# A nanobody against V-type ATP synthase subunit F

A methionine projects from a helix of V-type ATP synthase subunit F, offering a flexible, nonpolar side chain among charged neighbours. This helix, a second helix and several loops form the site at which a series of nanobody variants is compared here. Every structure and every verdict on binding comes from computation, and none has been measured.

The target sequence is: MDMYKKIGVVGDKDSVLAFKALGIDVFPVVEDEEARKTIDKLAMTGYAVIFVTEHVAKNIEETIERYTRQVLPAVILIPSNQGTLNIGKQRISDNVEKAVGVNIL

The starting nanobody is: DVQLVESGGGLVQAGGSLRLSCAASGFTFSDYYMFWGRQAPGKGREWVSGINWNGDVTAYASSVKGRFTISRDNAKNTLYLQMNNLKPEDTALYYCARITDYFIGNAYWGQGTQVTVSS

Residues are numbered sequentially along each chain, without an antibody numbering scheme. In the starting complex, Tyr33 of the binder's first antigen-binding loop, CDR1, and Val57 of CDR2 lie against the target's methionine, Met44. CDR2 also meets the charged target residues Arg36, Lys37, Asp40 and Lys41, while CDR3 reaches target Tyr4 and Leu72. Each trial makes one mutation in the parent, meaning the best design up to that point, and is judged against it.

## CDR1 and the target helices

Trial 1 makes Y33N, and the predicted interaction gains greatly in strength over the parent. The binder's Tyr33 hydrogen-bonds to target Asp40 and Tyr67 and rests against Met44 and Tyr67. Asparagine keeps the Met44 contact and the bond to Tyr67 but gives up the rest. Around it, binder Asn52 and Ile99 settle onto target Met44 and binder Ala59 onto target Lys41, while binder Val57 and Phe103 leave target Asp40 and Leu72, respectively.

The likely explanation is that a small amide can supply the hydrogen bond while letting its neighbours approach the helix. A residue can thus lose contacts of its own and still improve the fit of the whole surface. Y33N is carried forward.

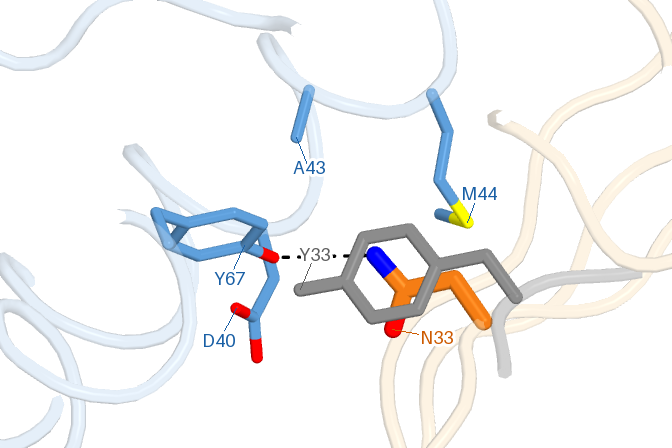
Y33N beside target Asp40, Ala43, Met44 and Tyr67, with the old side chain in gray, the new one in orange and the target's residues in blue. In every panel, a dashed line is a polar contact in that particular model; a bond that most other predictions lack is treated as absent in the text.

## CDR3 and CDR2 across the loop and helices

In trial 2, T100G in CDR3 produces tighter predicted binding than the parent. Binder Thr100 leans on target Gln70, whereas glycine forms a main-chain hydrogen bond with the backbone of target Val71. The nanobody shifts, and its Tyr102 makes a similar bond with target Arg69. Binder Phe35 arrives at target Met44, binder Ile99 moves from Met44 to target Leu72, and binder Phe103 loses contact with target Met3.

Glycine has no side chain and allows a wide range of backbone angles, which probably helps CDR3 lie close along the target loop. T100G joins the parent.

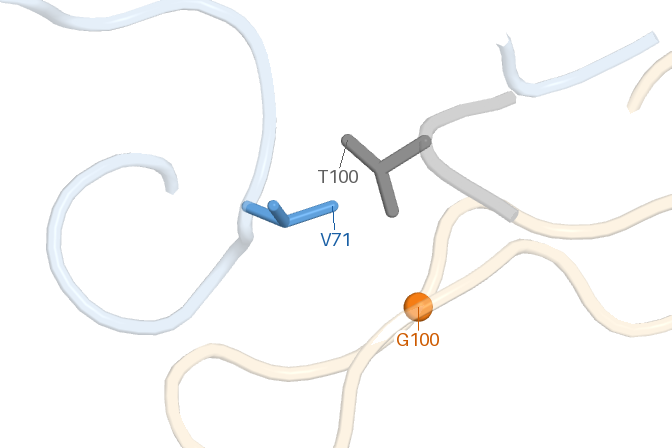
T100G near target Val71, with the old binder laid onto the new pose.

Following N52F in trial 3, predicted binding is sharply reduced. The binder's Asn52 hydrogen-bonds to target Asp40 and fits against both Asp40 and Met44. The phenylalanine variant cannot be placed reliably on the target, so its contacts are unknown. A phenyl ring cannot donate the hydrogen bond that an amide offers a carboxylate, and it may also be too large for this space. Asn52 stays.

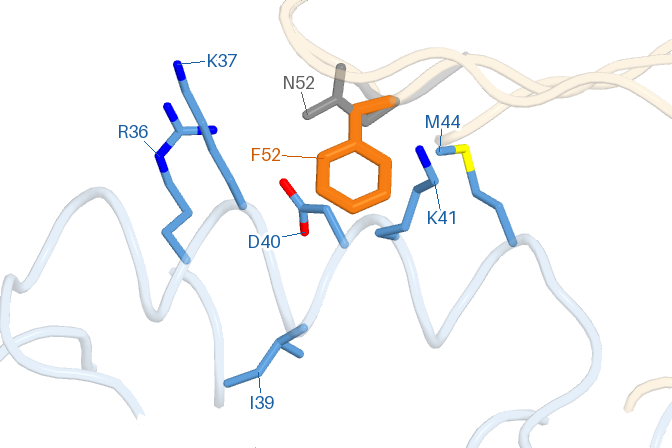
N52F near target Asp40 and Met44, with the variant laid onto the earlier design's pose.

Trial 4 introduces Y102K in CDR3, a mutation computed to stabilize the complex. Binder Tyr102 bonds through its backbone to target Arg69 and lies against Gln70. Lysine preserves both interactions and also packs against Arg69. Its flexible chain may follow the target loop more easily than a rigid ring does, and no salt bridge appears that would credit its charge. The parent now carries Y33N, T100G and Y102K.

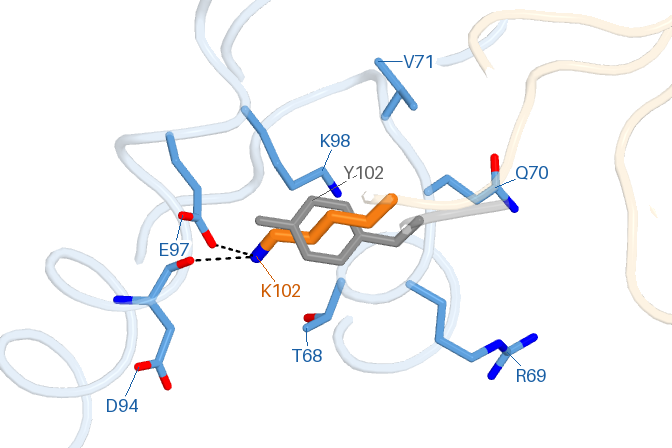
Y102K with target Thr68, Arg69, Gln70 and Val71.

The W53Q variant of trial 5 is predicted to be about equivalent to the parent as a binder. Trp53, in CDR2, hydrogen-bonds to target Asp40 and rests on target Arg66. Glutamine stays against Arg66 and bonds to it instead, while the backbone of binder Asp31 loses its own bond to that arginine. The exchanges appear to balance, suggesting that the large indole ring is dispensable. The parent keeps Trp53.

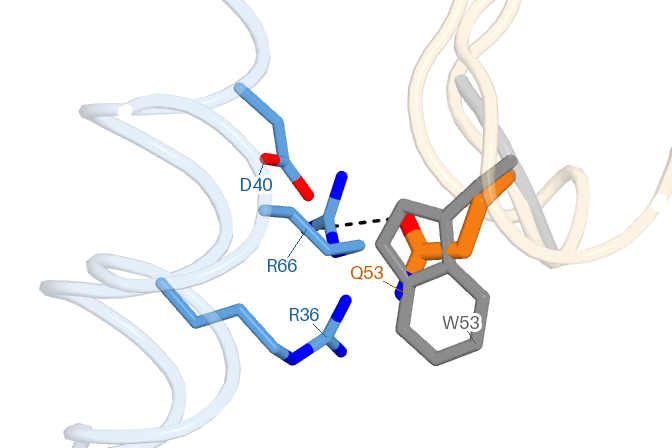
W53Q among target Arg36, Asp40 and Arg66.

After I51L in trial 6, the modelled complex shows essentially unchanged binding. The binder's Ile51 only grazes target Met44, and leucine does the same. Moving a branch on a side chain so little involved with the target would be expected to matter little, and the mutation is not retained.

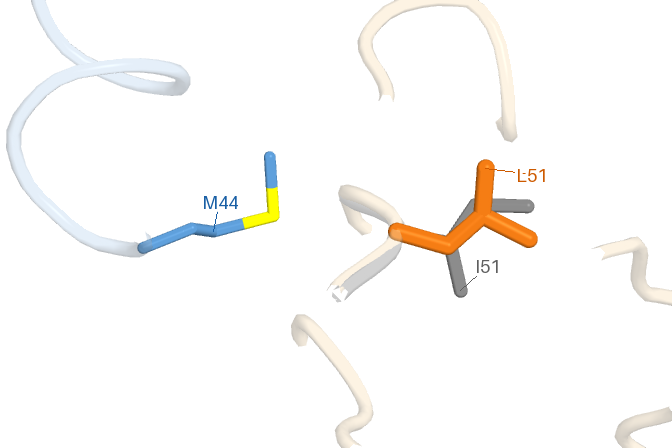
I51L and target Met44.

## Around Met44 and Val71

With N33W in trial 7, the predicted interaction loses much of its strength against the parent. Binder Asn33 touches target Met44 and hydrogen-bonds to Tyr67. Tryptophan covers target Ala43, Met44 and Tyr67 but lacks that bond, and the nanobody changes position. Binder Val57 and Phe103 regain their contacts with target Asp40 and Leu72. However, hydrogen bonds disappear between binder Asp31 and target Arg66, binder Trp53 and target Asp40, and binder Gly100 and target Val71.

Tyrosine and tryptophan both fare far worse than asparagine here, which suggests that bulk at this position disturbs the seating of all three loops. Asn33 remains.

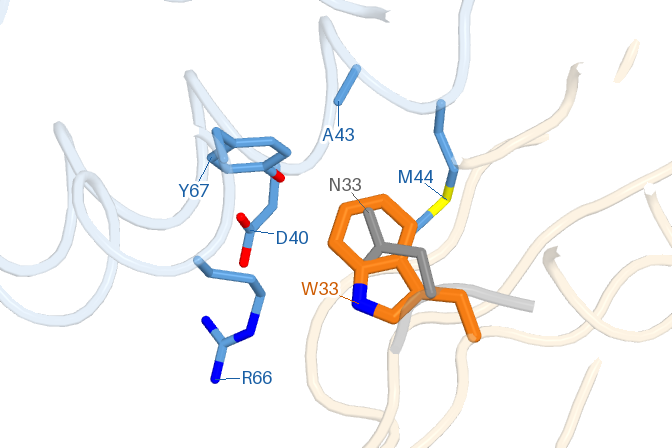
N33W with target Asp40, Ala43, Met44, Arg66 and Tyr67.

In trial 8, I99L in CDR3 gives predicted binding comparable to the parent's. Binder Ile99 contacts target Ile104, and leucine reaches target Tyr4 and Leu72 as well. The broader contact brings no clear benefit, so either aliphatic shape seems adequate for this nonpolar patch. Ile99 is kept.

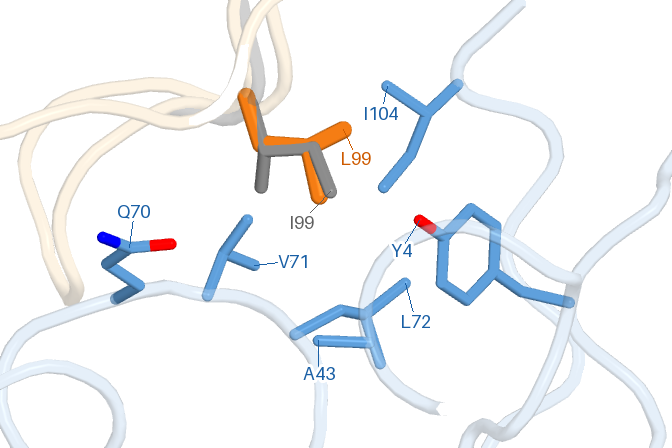
I99L near target Tyr4, Leu72 and Ile104.

Following N52Q in trial 9, computed binding falls steeply. The parent's Asn52 bonds to target Asp40 while touching Met44, but the glutamine variant yields no trustworthy arrangement to compare with it. Glutamine has the same amide on a chain one methylene longer. Taken with N52F, this suggests that the position needs the short reach of asparagine, and that polarity alone is insufficient. The parent is unchanged.

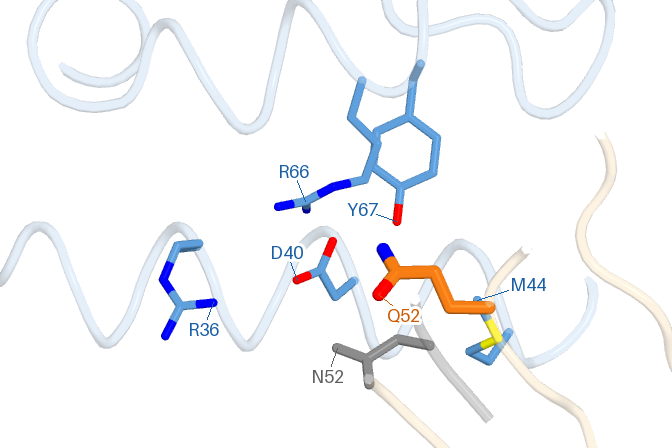
N52Q with target Arg36, Asp40, Met44, Arg66 and Tyr67.

Trial 10 makes T58K in CDR2, and the predicted effect on binding is neutral. Binder Thr58 uses its backbone to hydrogen-bond to target Lys41. With lysine the bond is absent, and the residue merely brushes target Lys41 and Met44. That bond evidently adds little in the model, or its loss is offset in a way the contacts do not show. Thr58 stays.

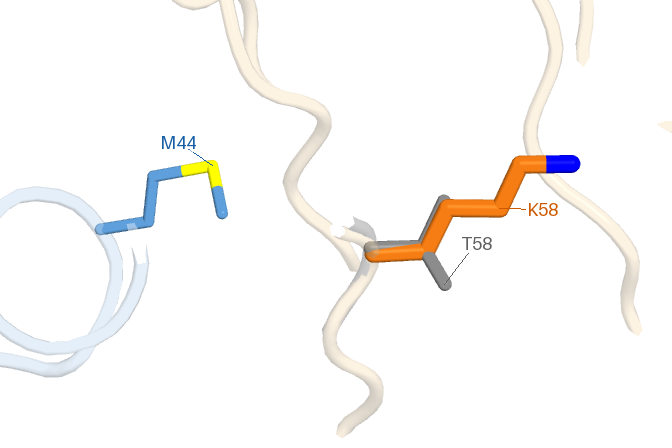
T58K and target Met44.

The G100L variant of trial 11 is predicted to be a poorer binder. Both glycine and leucine at this binder position make the main-chain bond to target Val71, so the contacts do not explain the loss. Since threonine also ranks below glycine, a side chain here may strain or crowd the CDR3 conformation even when the bond can form. Gly100 is retained.

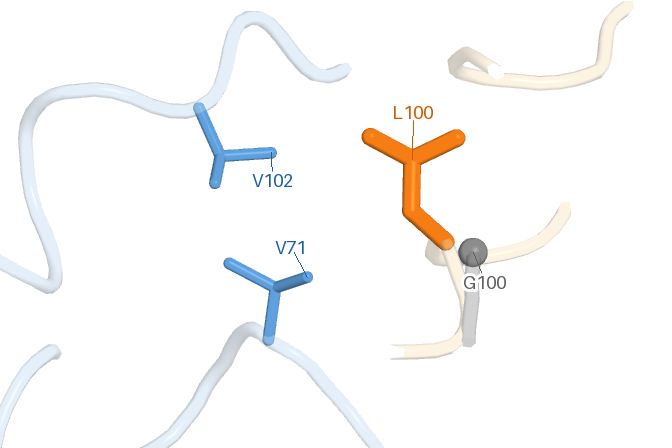
G100L with the target's Val71 and Val102.

After K102V in trial 12, the complex is predicted to hold together about as well as before. Like lysine, valine at binder position 102 bonds to the backbone of target Arg69 and lies against Arg69 and Gln70, and it adds a contact with target Val71. That an uncharged residue serves equally well argues against positive charge as the source of the gain in trial 4. The parent keeps Lys102.

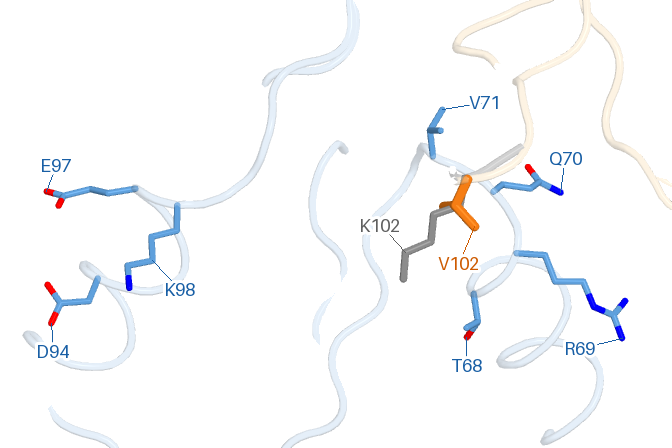
K102V beside target Arg69, Gln70 and Val71.

With V57Q in trial 13, the modelled interaction is weaker than the parent's. Binder Val57 spans target Lys37, Lys41 and Met44, on successive turns of the helix, whereas glutamine holds only Lys37. Lysines have hydrocarbon stems beneath their charged tips, and together with methionine these can form a nonpolar surface. Compact valine probably suits that surface better than a longer, polar side chain does. Val57 remains.

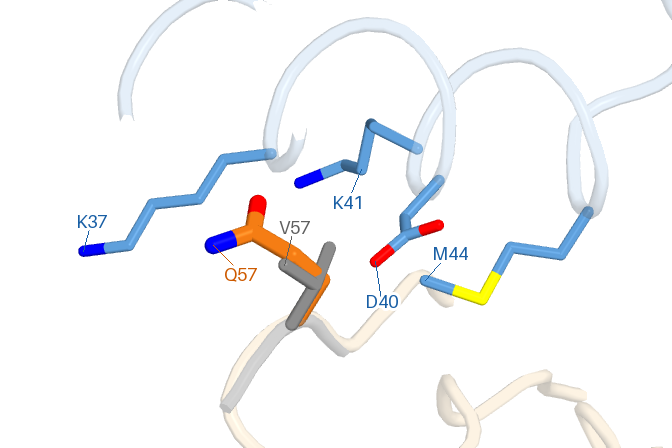
V57Q with target Lys37, Asp40, Lys41 and Met44.

## The target's C-terminus and the Arg66–Gln70 stretch

In trial 14, A107R in CDR3 produces looser predicted binding. Binder Ala107 sits against target Ile104, while arginine leaves that residue and contacts Leu105. Both target side chains are aliphatic, so a long, charged residue is plausibly a poor replacement for a closely fitted methyl group. The mutation is set aside.

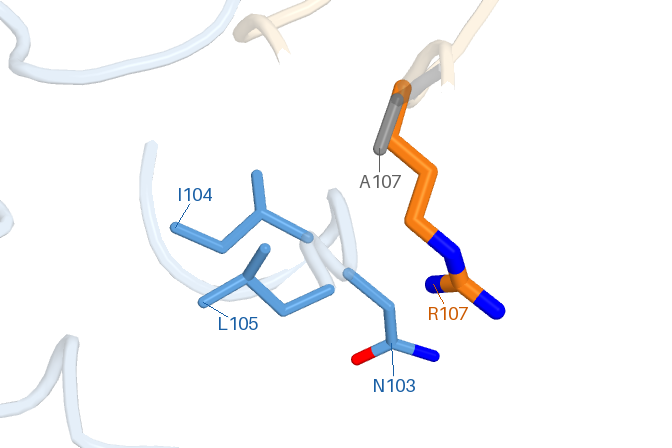
A107R near target Asn103, Ile104 and Leu105.

Following Y32H in trial 15, predicted binding is little altered. Tyr32, in CDR1, rests on target Gln70. The smaller histidine scarcely reaches it, and elsewhere binder Lys102 picks up a contact with target Thr68. Close packing between this position and Gln70 therefore seems unnecessary. The parent retains Tyr32.

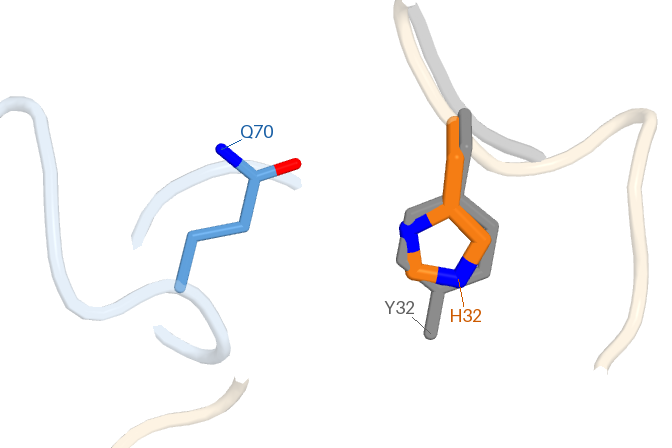
Y32H and target Gln70.

Trial 16 makes Y32E, which is computed to be strongly destabilizing for binding. The contact of binder Tyr32 with target Gln70 dwindles, much as it does with histidine. Binder Asp56 also ceases to lie near the like charge of target Glu33, which should help if anything. These contacts do not account for so large a loss. The position may prefer an aromatic ring or tolerate negative charge poorly, and the trials cannot separate these possibilities. Tyr32 again stays.

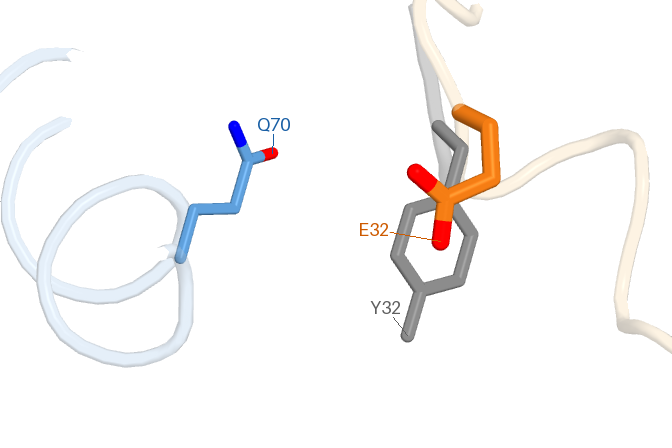
Y32E and target Gln70.

The D31I variant of trial 17 is predicted to bind on a par with the parent. Aspartate and isoleucine at this CDR1 position both hydrogen-bond to target Arg66 through the binder's backbone. This probably explains why a change from a charged to a nonpolar side chain has so little effect. Asp31 is kept.

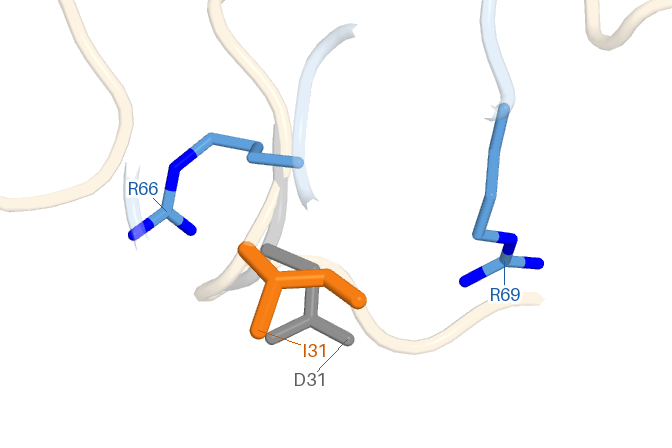
D31I with target Arg66 and Arg69.

After K102L in trial 18, the complex shows much the same predicted binding. Leucine gives up the packing of binder Lys102 against target Arg69 and Gln70 and leans on target Val71, while the main-chain bond to Arg69 persists. With lysine, valine and leucine performing alike, the earlier gain may owe more to removing tyrosine than to any particular replacement. Lys102 stays in place.

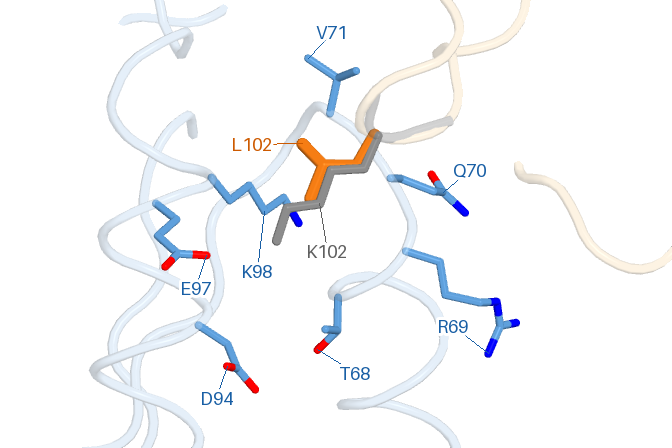
K102L beside target Arg69, Gln70 and Val71.

## The assembled interface

The best design of the series carries Y33N, T100G and Y102K. It is predicted to bind far better than the starting nanobody, and its interface is modelled with confidence.

Its sequence is: DVQLVESGGGLVQAGGSLRLSCAASGFTFSDYNMFWGRQAPGKGREWVSGINWNGDVTAYASSVKGRFTISRDNAKNTLYLQMNNLKPEDTALYYCARIGDKFIGNAYWGQGTQVTVSS

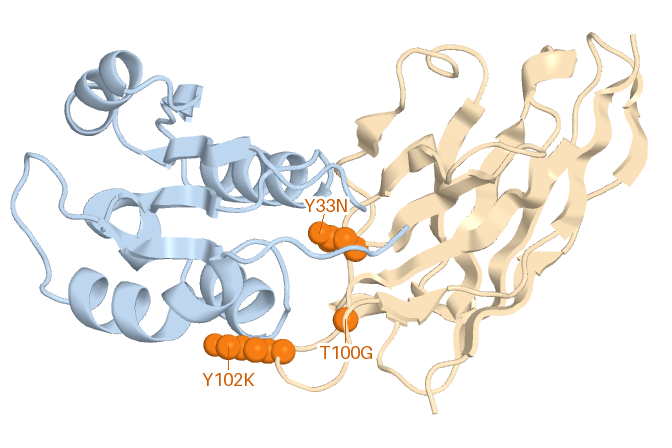
The whole final complex, with the target in pale blue, the binder in pale orange and the side chains that differ from the start as orange spheres.

The predictions favor compact binder residues around the target's Asp40 and Met44. Asn33 touches the methionine while bonding to target Tyr67, Asn52 presents a short amide to Asp40, and Val57 covers the nonpolar surface formed by Met44 and the nearby lysines. Along target Arg69 to Val71, they favor backbone pairing with CDR3, with glycine at binder position 100 and a nonaromatic residue such as lysine, valine or leucine at 102. Target Ile104 is best served, among the variants tried, by alanine at binder position 107 and an aliphatic residue at 99. The binder's framework residues Arg45, Trp47 and Tyr95 meet target Leu105, though their contribution is untested.

Binder positions 31, 51, 53 and 58 tolerate the substitutions tried, and position 32 accepts histidine. The predictions weigh most heavily against large aromatic rings at 33, longer or bulkier replacements for Asn52, and glutamate at 32. They also disfavor glutamine at 57, threonine or leucine at 100, and arginine at 107.